The target is a nuclear transport factor 2 family protein from Rhizobiaceae. Its site is a mostly helical surface bordered by strands, and the binder is a nanobody of 112 residues.

Target sequence: MSPITDGIRAAISARHYLMKEAFASGDPDLIANHYYTKDAWVFGDQDQTWKGSDAIRELYAGVVGTYTWTSKSERIVPMGDGAIEYVIGAIHPVDDAEPTSYKIVFGWVKQGDEWLCNTQMFGFGTHF

Starting nanobody sequence: EVQLVESGGGLVQAGGSLRLSCVASGILLRNKTMAWYRQPPGNERDWVATIFRSETDYADSVKGRFTVSRDNAKNTLYLQMNSLEPEDTATYYCWDLRNRIWGQGTLVTVSS

A model of the two together, with the target as the first chain:
Amino acid sequence: MSPITDGIRAAISARHYLMKEAFASGDPDLIANHYYTKDAWVFGDQDQTWKGSDAIRELYAGVVGTYTWTSKSERIVPMGDGAIEYVIGAIHPVDDAEPTSYKIVFGWVKQGDEWLCNTQMFGFGTHF
Amino acid sequence: EVQLVESGGGLVQAGGSLRLSCVASGILLRNKTMAWYRQPPGNERDWVATIFRSETDYADSVKGRFTVSRDNAKNTLYLQMNSLEPEDTATYYCWDLRNRIWGQGTLVTVSS
Repeated sequence: MSPITDGIRAAISARHYLMKEAFASGDPDLIANHYYTKDAWVFGDQDQTWKGSDAIRELYAGVVGTYTWTSKSERIVPMGDGAIEYVIGAIHPVDDAEPTSYKIVFGWVKQGDEWLCNTQMFGFGTHF
Repeated sequence: EVQLVESGGGLVQAGGSLRLSCVASGILLRNKTMAWYRQPPGNERDWVATIFRSETDYADSVKGRFTVSRDNAKNTLYLQMNSLEPEDTATYYCWDLRNRIWGQGTLVTVSS
């Protein structure tokens, strides 16, 4: 298994910083257009599914500007022109209420010089 | 028009220090994700550092030697480079993640 390079880590990390920026600015279009591929699928608990940019925009419209985002990358596994990433993410209410934490698996694909999320699954949890 | 202009490059001996600046116009850097990249002669562009608000991250090869910072009042991004090595020789670029804008670059040459 090839070691992860600074380039792959930076490309994926740039997306997580873009998520933080979108939450801070209240901008769900930043996420829908620049975090995910146009044909991306996001899966939650039970039968929750968001397919494509419009559904994903709607998913995030409910949280951007109201919460802040933190994430910790636990593992990145390079796979050809893509990668699988394991993340503990959290949304933090602005009123100091307890954050909601997620275990997230991201499927990253390379499109040109950028890496975008094509597939994501999340469930509640604070550790893998 | 959005522009990013790097400066502060030059010739420096190994073990020395330089501070690079990136002045932005046409956008405000506050609350933006900004990064430094470098392109060694004849090679691809490599990531160096990223900053968003107070959060920073660094390539393993520069961690502990380089520090990225921002002065929002001057709309300027900085890269403080210490303990420079010949392998740090490159053209250094600042990068605006959201707008996908590069600066023109500033050359740093580290001699033995």

All structures and outcomes below are computational predictions, and none has been confirmed by experiment.

In the starting model, binder Thr33, Thr50 and Phe52 surround target Tyr17, while framework Trp47 lies against target Arg9 and Ala10. In CDR3, Leu97 covers target Ala14 and Leu18, and Arg98 and Arg100 pair with acidic target residues. Each mutant derives from the parent sequence, the best nanobody up to that point. Numbering is sequential along each chain and follows no antibody scheme.

The first mutant changes phenylalanine 52 to leucine in CDR2 and is predicted to bind less strongly than the parent sequence. The phenyl ring rests against target Tyr17, Lys20 and Glu21, whereas the mutant cannot be placed reliably. A broad aromatic face may suit this patch better than a branched chain.

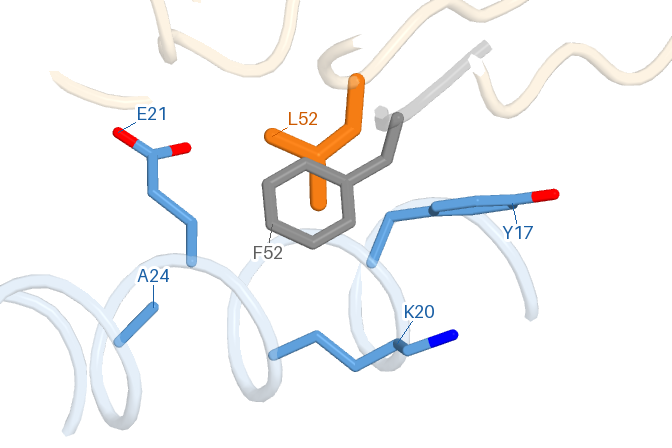
Phenylalanine 52 (gray) to leucine (orange), with target Tyr17, Lys20, Glu21 and Ala24 in blue. Here and below, any dashes link polar atoms that lie close in one sampled model; some don't hold up in repeat predictions, and the text doesn't count them.

What phenylalanine 52 to asparagine and arginine 98 to lysine produce together is weaker predicted binding. In the parent sequence, Arg98 contacts target Leu30 and forms salt bridges with target Glu21 and Asp27. The mutant has no dependable binding geometry, and the loss of the ring cannot be separated from that of the guanidinium group.

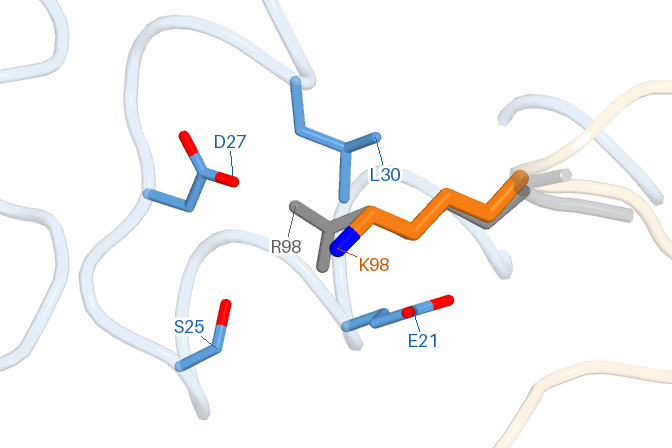
Arginine 98 to lysine, with target Glu21, Ser25, Asp27 and Leu30.

Isoleucine 51 to threonine, in CDR2, is computed to be favorable and enters the parent sequence. Ile51 makes no consistent target contact and Thr51 only grazes target Tyr17, so the benefit is probably indirect. Binder Thr33 and Glu55 gain contacts with that tyrosine, and binder Asp57 exchanges a salt bridge to target Arg9 for a hydrogen bond to target Ser13. Some contacts with target Asp6 lapse.

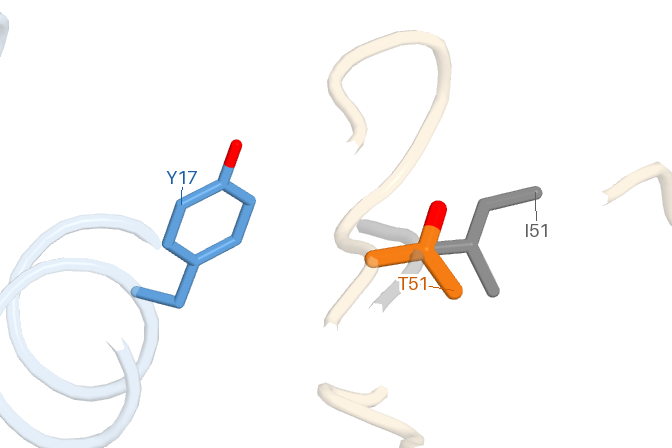
Isoleucine 51 to threonine, with target Tyr17.

With asparagine 31 to methionine in CDR1 and phenylalanine 52 to leucine, the nanobody is expected to bind less strongly. Either residue at position 31 only brushes the target. Leu52 fails to reach target Ala24, which Phe52 now contacts, and binder Asp57 loses a hydrogen bond to target Tyr17. Leucine is the likelier cause, since it is also unfavorable alone.

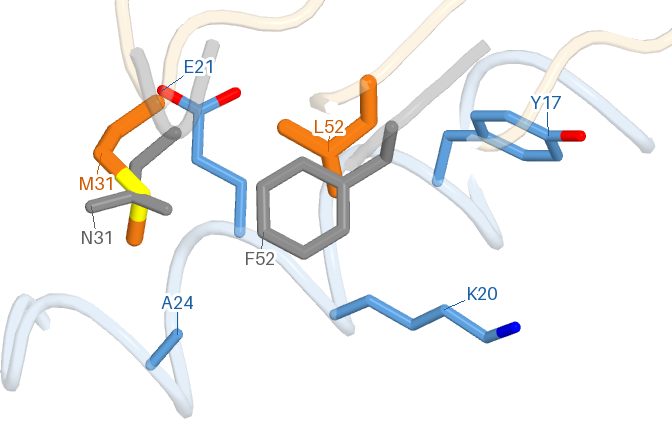
Asparagine 31 to methionine and phenylalanine 52 to leucine, with target Tyr17, Lys20, Glu21 and Ala24.

Threonine 33 to valine in CDR1, with arginine 100 to lysine in CDR3, produces tighter predicted binding, and both edits are carried forward. Val33 gives up the hydroxyl's hydrogen bonds to target Tyr17 and Glu21, but lies against both residues and keeps its backbone bond to Glu21. Lys100 preserves the salt bridge to target Glu114 with less packing. Neither edit can be credited separately.

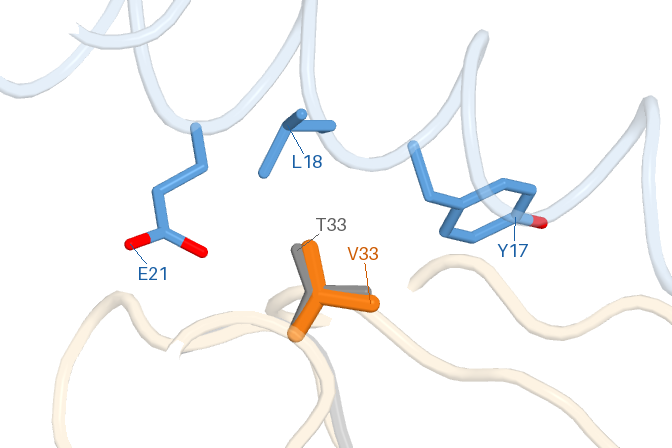
Threonine 33 to valine, with target Tyr17, Leu18 and Glu21.

Threonine 50 to serine, in CDR2, is unfavorable in the prediction. Serine still meets target Tyr17, but binder Asp57 loses its backbone hydrogen bond to that residue, and binder Glu55 no longer lies against target Lys20. The threonine methyl group may help hold CDR2 in register with the helix.

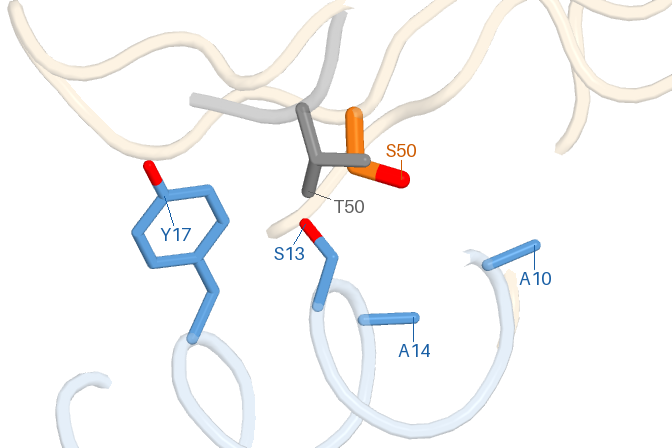
Threonine 50 to serine, with target Ala10, Ser13, Ala14 and Tyr17.

The mutant combining threonine 51 to isoleucine with glutamate 55 to aspartate is predicted to bind less strongly. The shorter Asp55 keeps the salt bridge to target Lys20 but loses packing against it, and the backbone hydrogen bonds from binder Thr56 and Asp57 to target Tyr17 disappear. Restoring Ile51 undoes an earlier gain, so the cost of aspartate itself is uncertain.

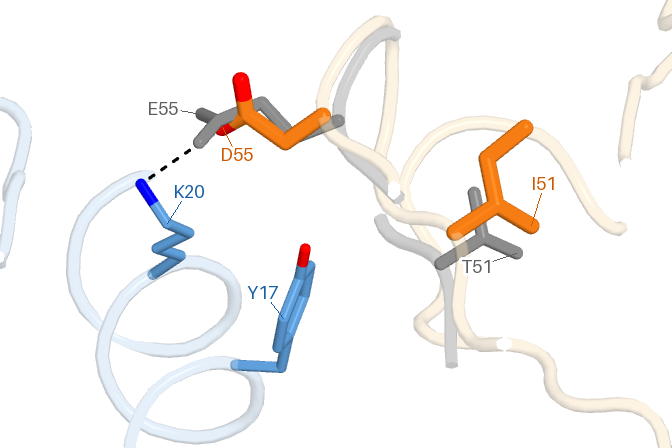
Glutamate 55 to aspartate and threonine 51 to isoleucine, with target Tyr17 and Lys20.

What threonine 50 to lysine produces is much weaker modelled binding. Thr50 sits against target Tyr17, and the mutant finds no reliable position on the target. A long, charged side chain probably lacks both room and solvent this far into the interface.

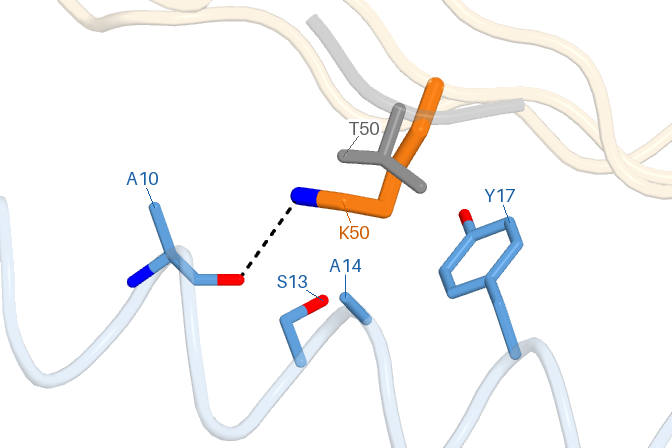
Threonine 50 to lysine, with target Ala10, Ser13, Ala14 and Tyr17.

Threonine 50 to serine with phenylalanine 52 to asparagine is computed to be strongly unfavorable. Both edits strip nonpolar surface from residues that flank target Tyr17, and the resulting complex is too uncertain to assign contacts. The outcome agrees with the earlier losses at these positions.

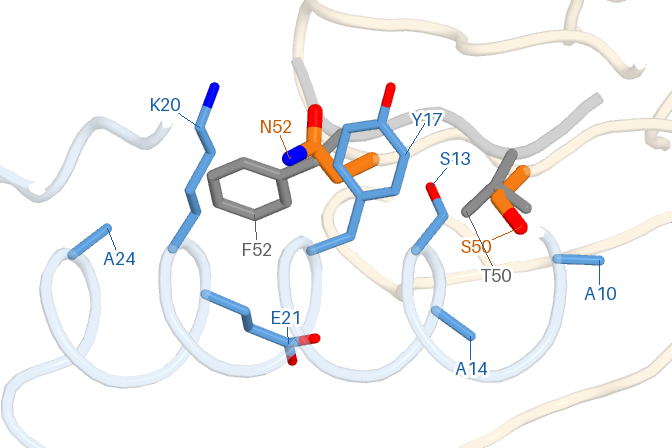
Phenylalanine 52 to asparagine and threonine 50 to serine, with target residues including Ser13, Tyr17, Lys20 and Glu21.

With valine 33 to methionine and threonine 51 to aspartate, the nanobody is expected to bind far less strongly than the parent sequence. No credible arrangement of the two chains emerges. Methionine may crowd target Tyr17 and Glu21, where valine fits, or a charge at position 51 may disturb CDR2.

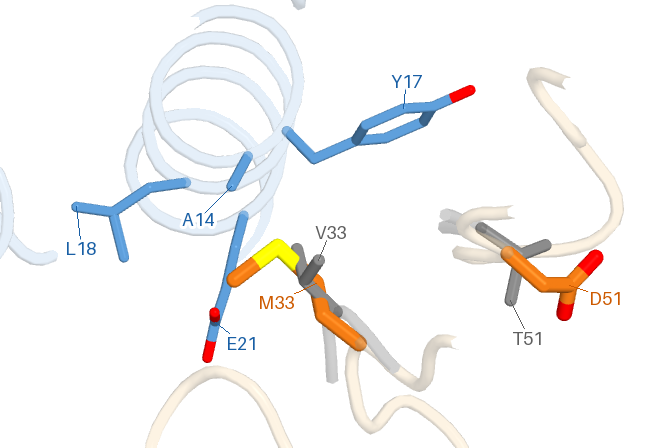
Valine 33 to methionine and threonine 51 to aspartate, with target Ala14, Tyr17, Leu18 and Glu21.

Glutamate 55 to tyrosine and leucine 97 to phenylalanine together give much weaker predicted binding. The former removes the charge that pairs with target Lys20, and the latter puts a rigid ring where leucine meets target Ala14 and Leu18. The mutant's placement is unresolved, and either edit could be responsible.

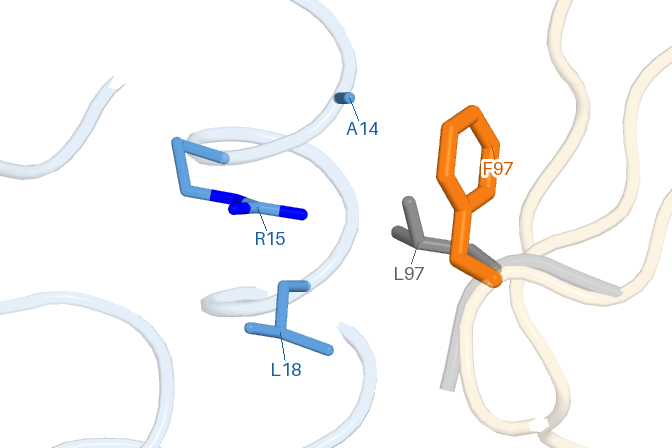
Leucine 97 to phenylalanine, with the mutant overlaid on the earlier design's pose beside target Ala14, Arg15 and Leu18.

For glutamate 55 to lysine with alanine 59 to valine, both in CDR2, the prediction is strongly unfavorable. Ala59 only skims target Asp6 and Arg9, whereas Glu55 forms an ion pair with target Lys20. Repulsion between the lysines is a plausible cause, although the edits are not separated and the mutant yields no trustworthy complex.

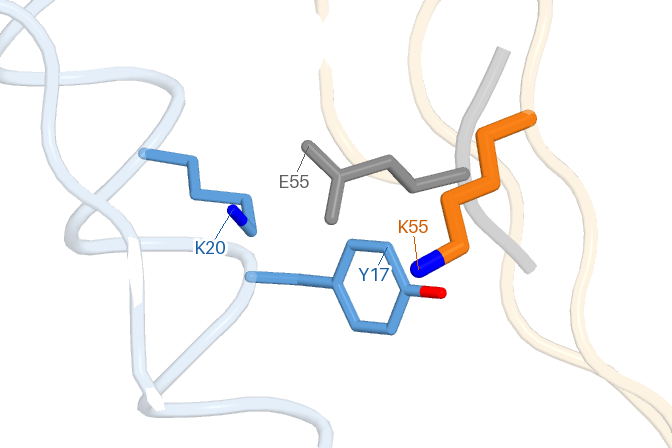
Glutamate 55 to lysine, with target Tyr17 and Lys20.

The mutant carrying valine 33 to alanine and threonine 51 to isoleucine is modelled as binding less strongly. Ala33 loses packing against target Glu21, which gains a salt bridge from binder Lys32. Position 51 remains marginal to the interface, but binder Glu55 and Thr56 lose contacts with target Tyr17. This pair alone does not reveal what each edit contributes.

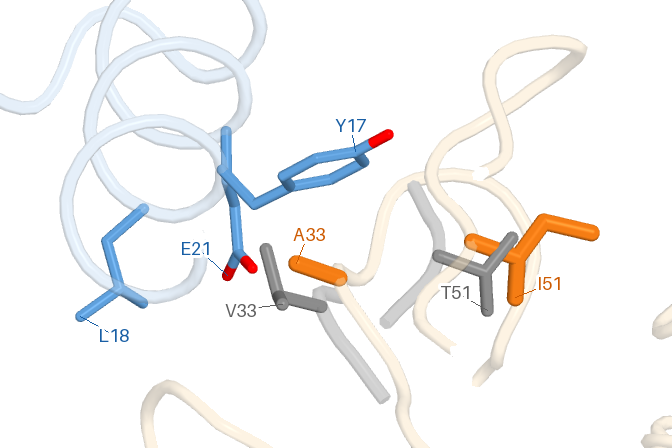
Valine 33 to alanine and threonine 51 to isoleucine, with target Tyr17, Leu18 and Glu21.

What leucine 97 to alanine produces is far weaker predicted binding. Ala97 still touches target Leu18 but falls short of target Ala14, and binder Thr56 and Tyr58 lose backbone hydrogen bonds to target Tyr17 and Arg9, respectively. Leucine appears to fill a hydrophobic space over the helix that a methyl group leaves open.

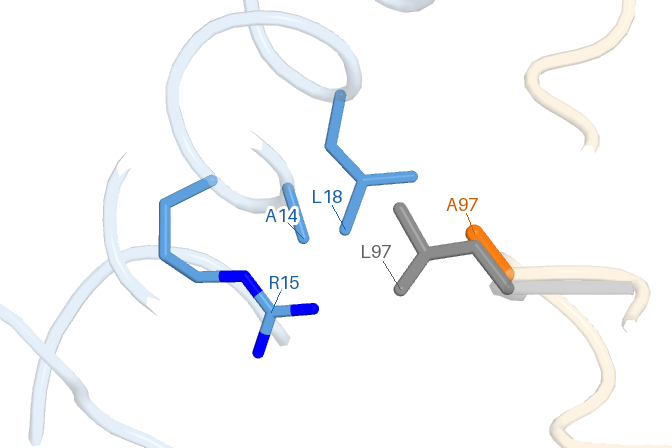
Leucine 97 to alanine, with target Ala14, Arg15 and Leu18.

Threonine 51 to asparagine has essentially no effect on computed binding, and the parent sequence keeps threonine. Both residues lie at the fringe of target Tyr17, and only the contact between binder Trp47 and target Asp6 is lost. Another small, neutral, polar side chain seems to serve about as well.

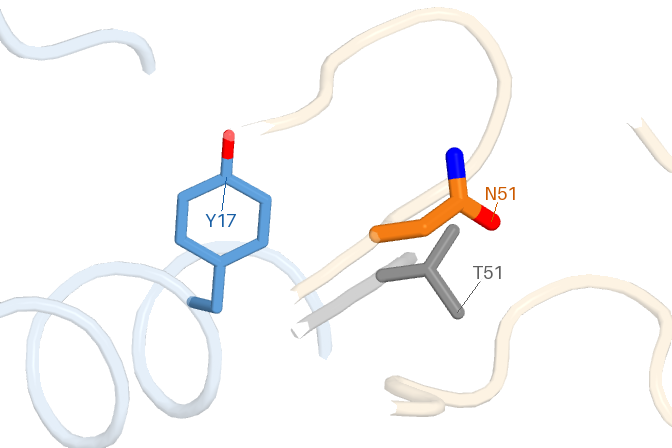
Threonine 51 to asparagine, with target Tyr17.

The threonine 51 to proline mutant is predicted to bind far less strongly and cannot be positioned with confidence. The faint contact of Thr51 with target Tyr17 does not explain so large a loss. Proline lacks an amide hydrogen and restricts the backbone, so it may distort the segment bearing binder Thr50 and Phe52.

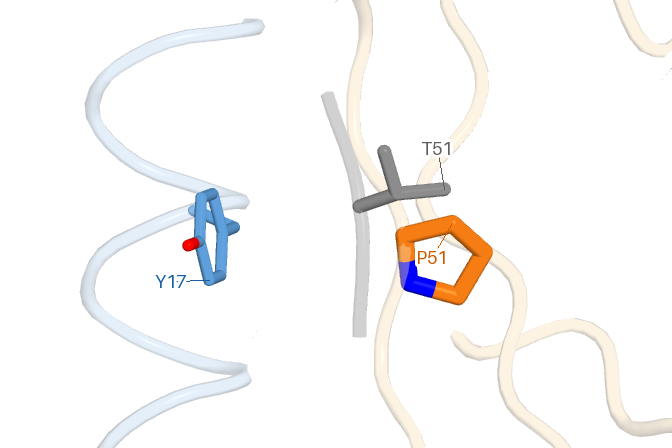
Threonine 51 to proline, with target Tyr17.

Glutamate 55 to histidine produces much weaker modelled binding. Glutamate lies along target Tyr17 and Lys20 and complements the lysine's charge, while the mutant has no well-defined interface. Because histidine offers no negative charge, this single edit suggests that the salt bridge matters, though the ring's shape may also fit poorly.

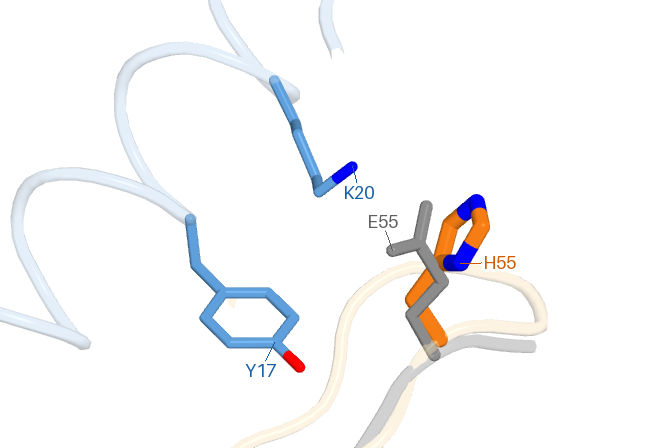
Glutamate 55 to histidine, with target Tyr17 and Lys20.

Valine 33 to alanine, on its own, is computed to be strongly favorable and joins the parent sequence. Ala33 keeps the contact with target Tyr17 and the backbone hydrogen bond to target Glu21. Binder Lys32 takes over the packing against Glu21 and adds a salt bridge, perhaps because the smaller neighbor makes room, and binder Asp57 settles against target Ser13. The earlier loss with Ala33 therefore points to the accompanying Ile51.

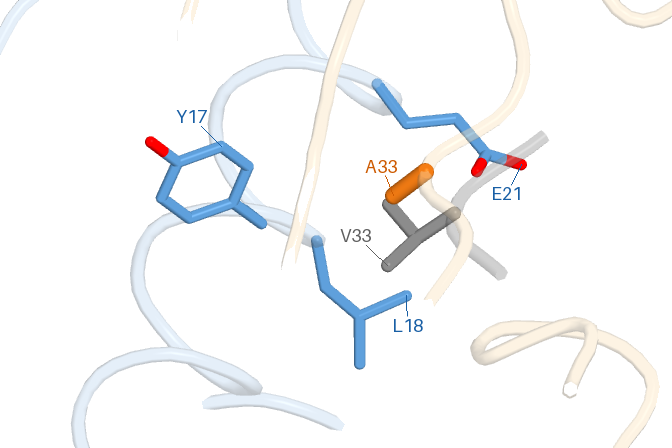
Valine 33 to alanine, with target Tyr17, Leu18 and Glu21.

With threonine 51 to leucine, the nanobody is expected to bind far less strongly than the parent sequence. Leu51 has no persistent target contact, and binder Lys32, Trp47 and Phe52 lose packing against target Glu21, Asp6 and Ala24, respectively. As with isoleucine, a larger hydrophobic residue here may shift the binding face indirectly.

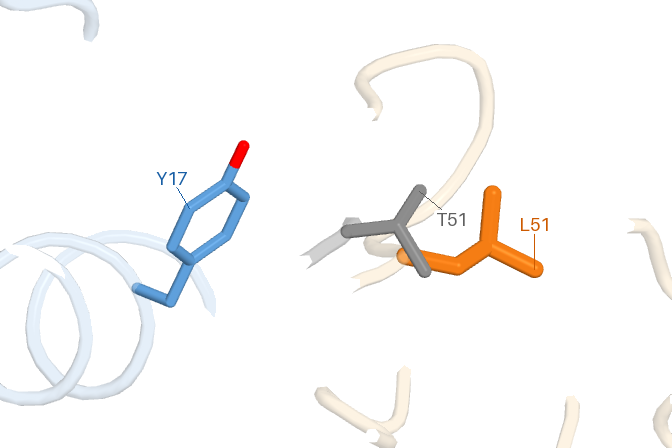
Threonine 51 to leucine, with target Tyr17.

The best design overall differs from the start by threonine 33 to alanine, isoleucine 51 to threonine and arginine 100 to lysine. It is predicted to bind far more strongly than the starting nanobody, and its interface is modelled with confidence.

Final nanobody sequence: EVQLVESGGGLVQAGGSLRLSCVASGILLRNKAMAWYRQPPGNERDWVATTFRSETDYADSVKGRFTVSRDNAKNTLYLQMNSLEPEDTATYYCWDLRNKIWGQGTLVTVSS

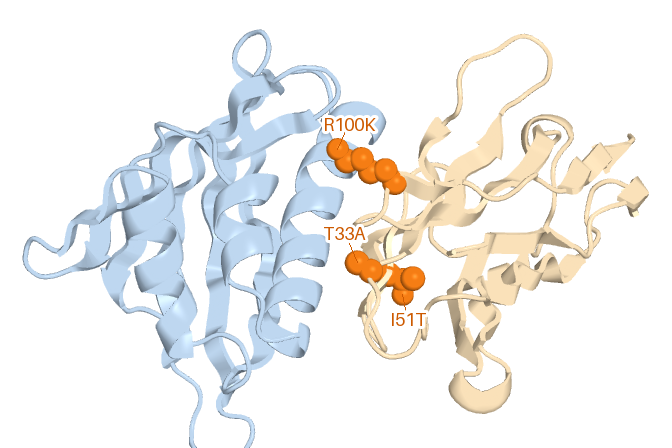
The final complex, with the target in pale blue, the binder in pale orange and side chains that differ from the start as orange spheres.

Against this target, the predictions favor a binder that encloses target Tyr17 and meets the nearby Lys20 and Glu21 with opposite charges. On the nanobody, that means a small alanine at position 33, threonine at 50 and an aromatic phenylalanine at 52, with Glu55 and Lys32 supplying the salt bridges. Position 97 calls for a leucine-sized hydrophobic side chain spanning target Ala14 and Leu18. Position 51 hardly meets the target, yet does best with a small, neutral, polar residue such as threonine or asparagine. Binder Trp47, Arg98, the backbone of residues 56 to 58 and a positive charge at 100 facing target Glu114 add further modelled contacts, although their individual contributions are not isolated.

The predictions disfavor serine or lysine at binder position 50, isoleucine, leucine or proline at 51, loss of the ring at 52, loss of the acid at 55 and truncation at 97. Methionine at 33, aspartate at 51 or 55 and phenylalanine at 97 also warrant caution, but the evidence against them comes only from paired edits.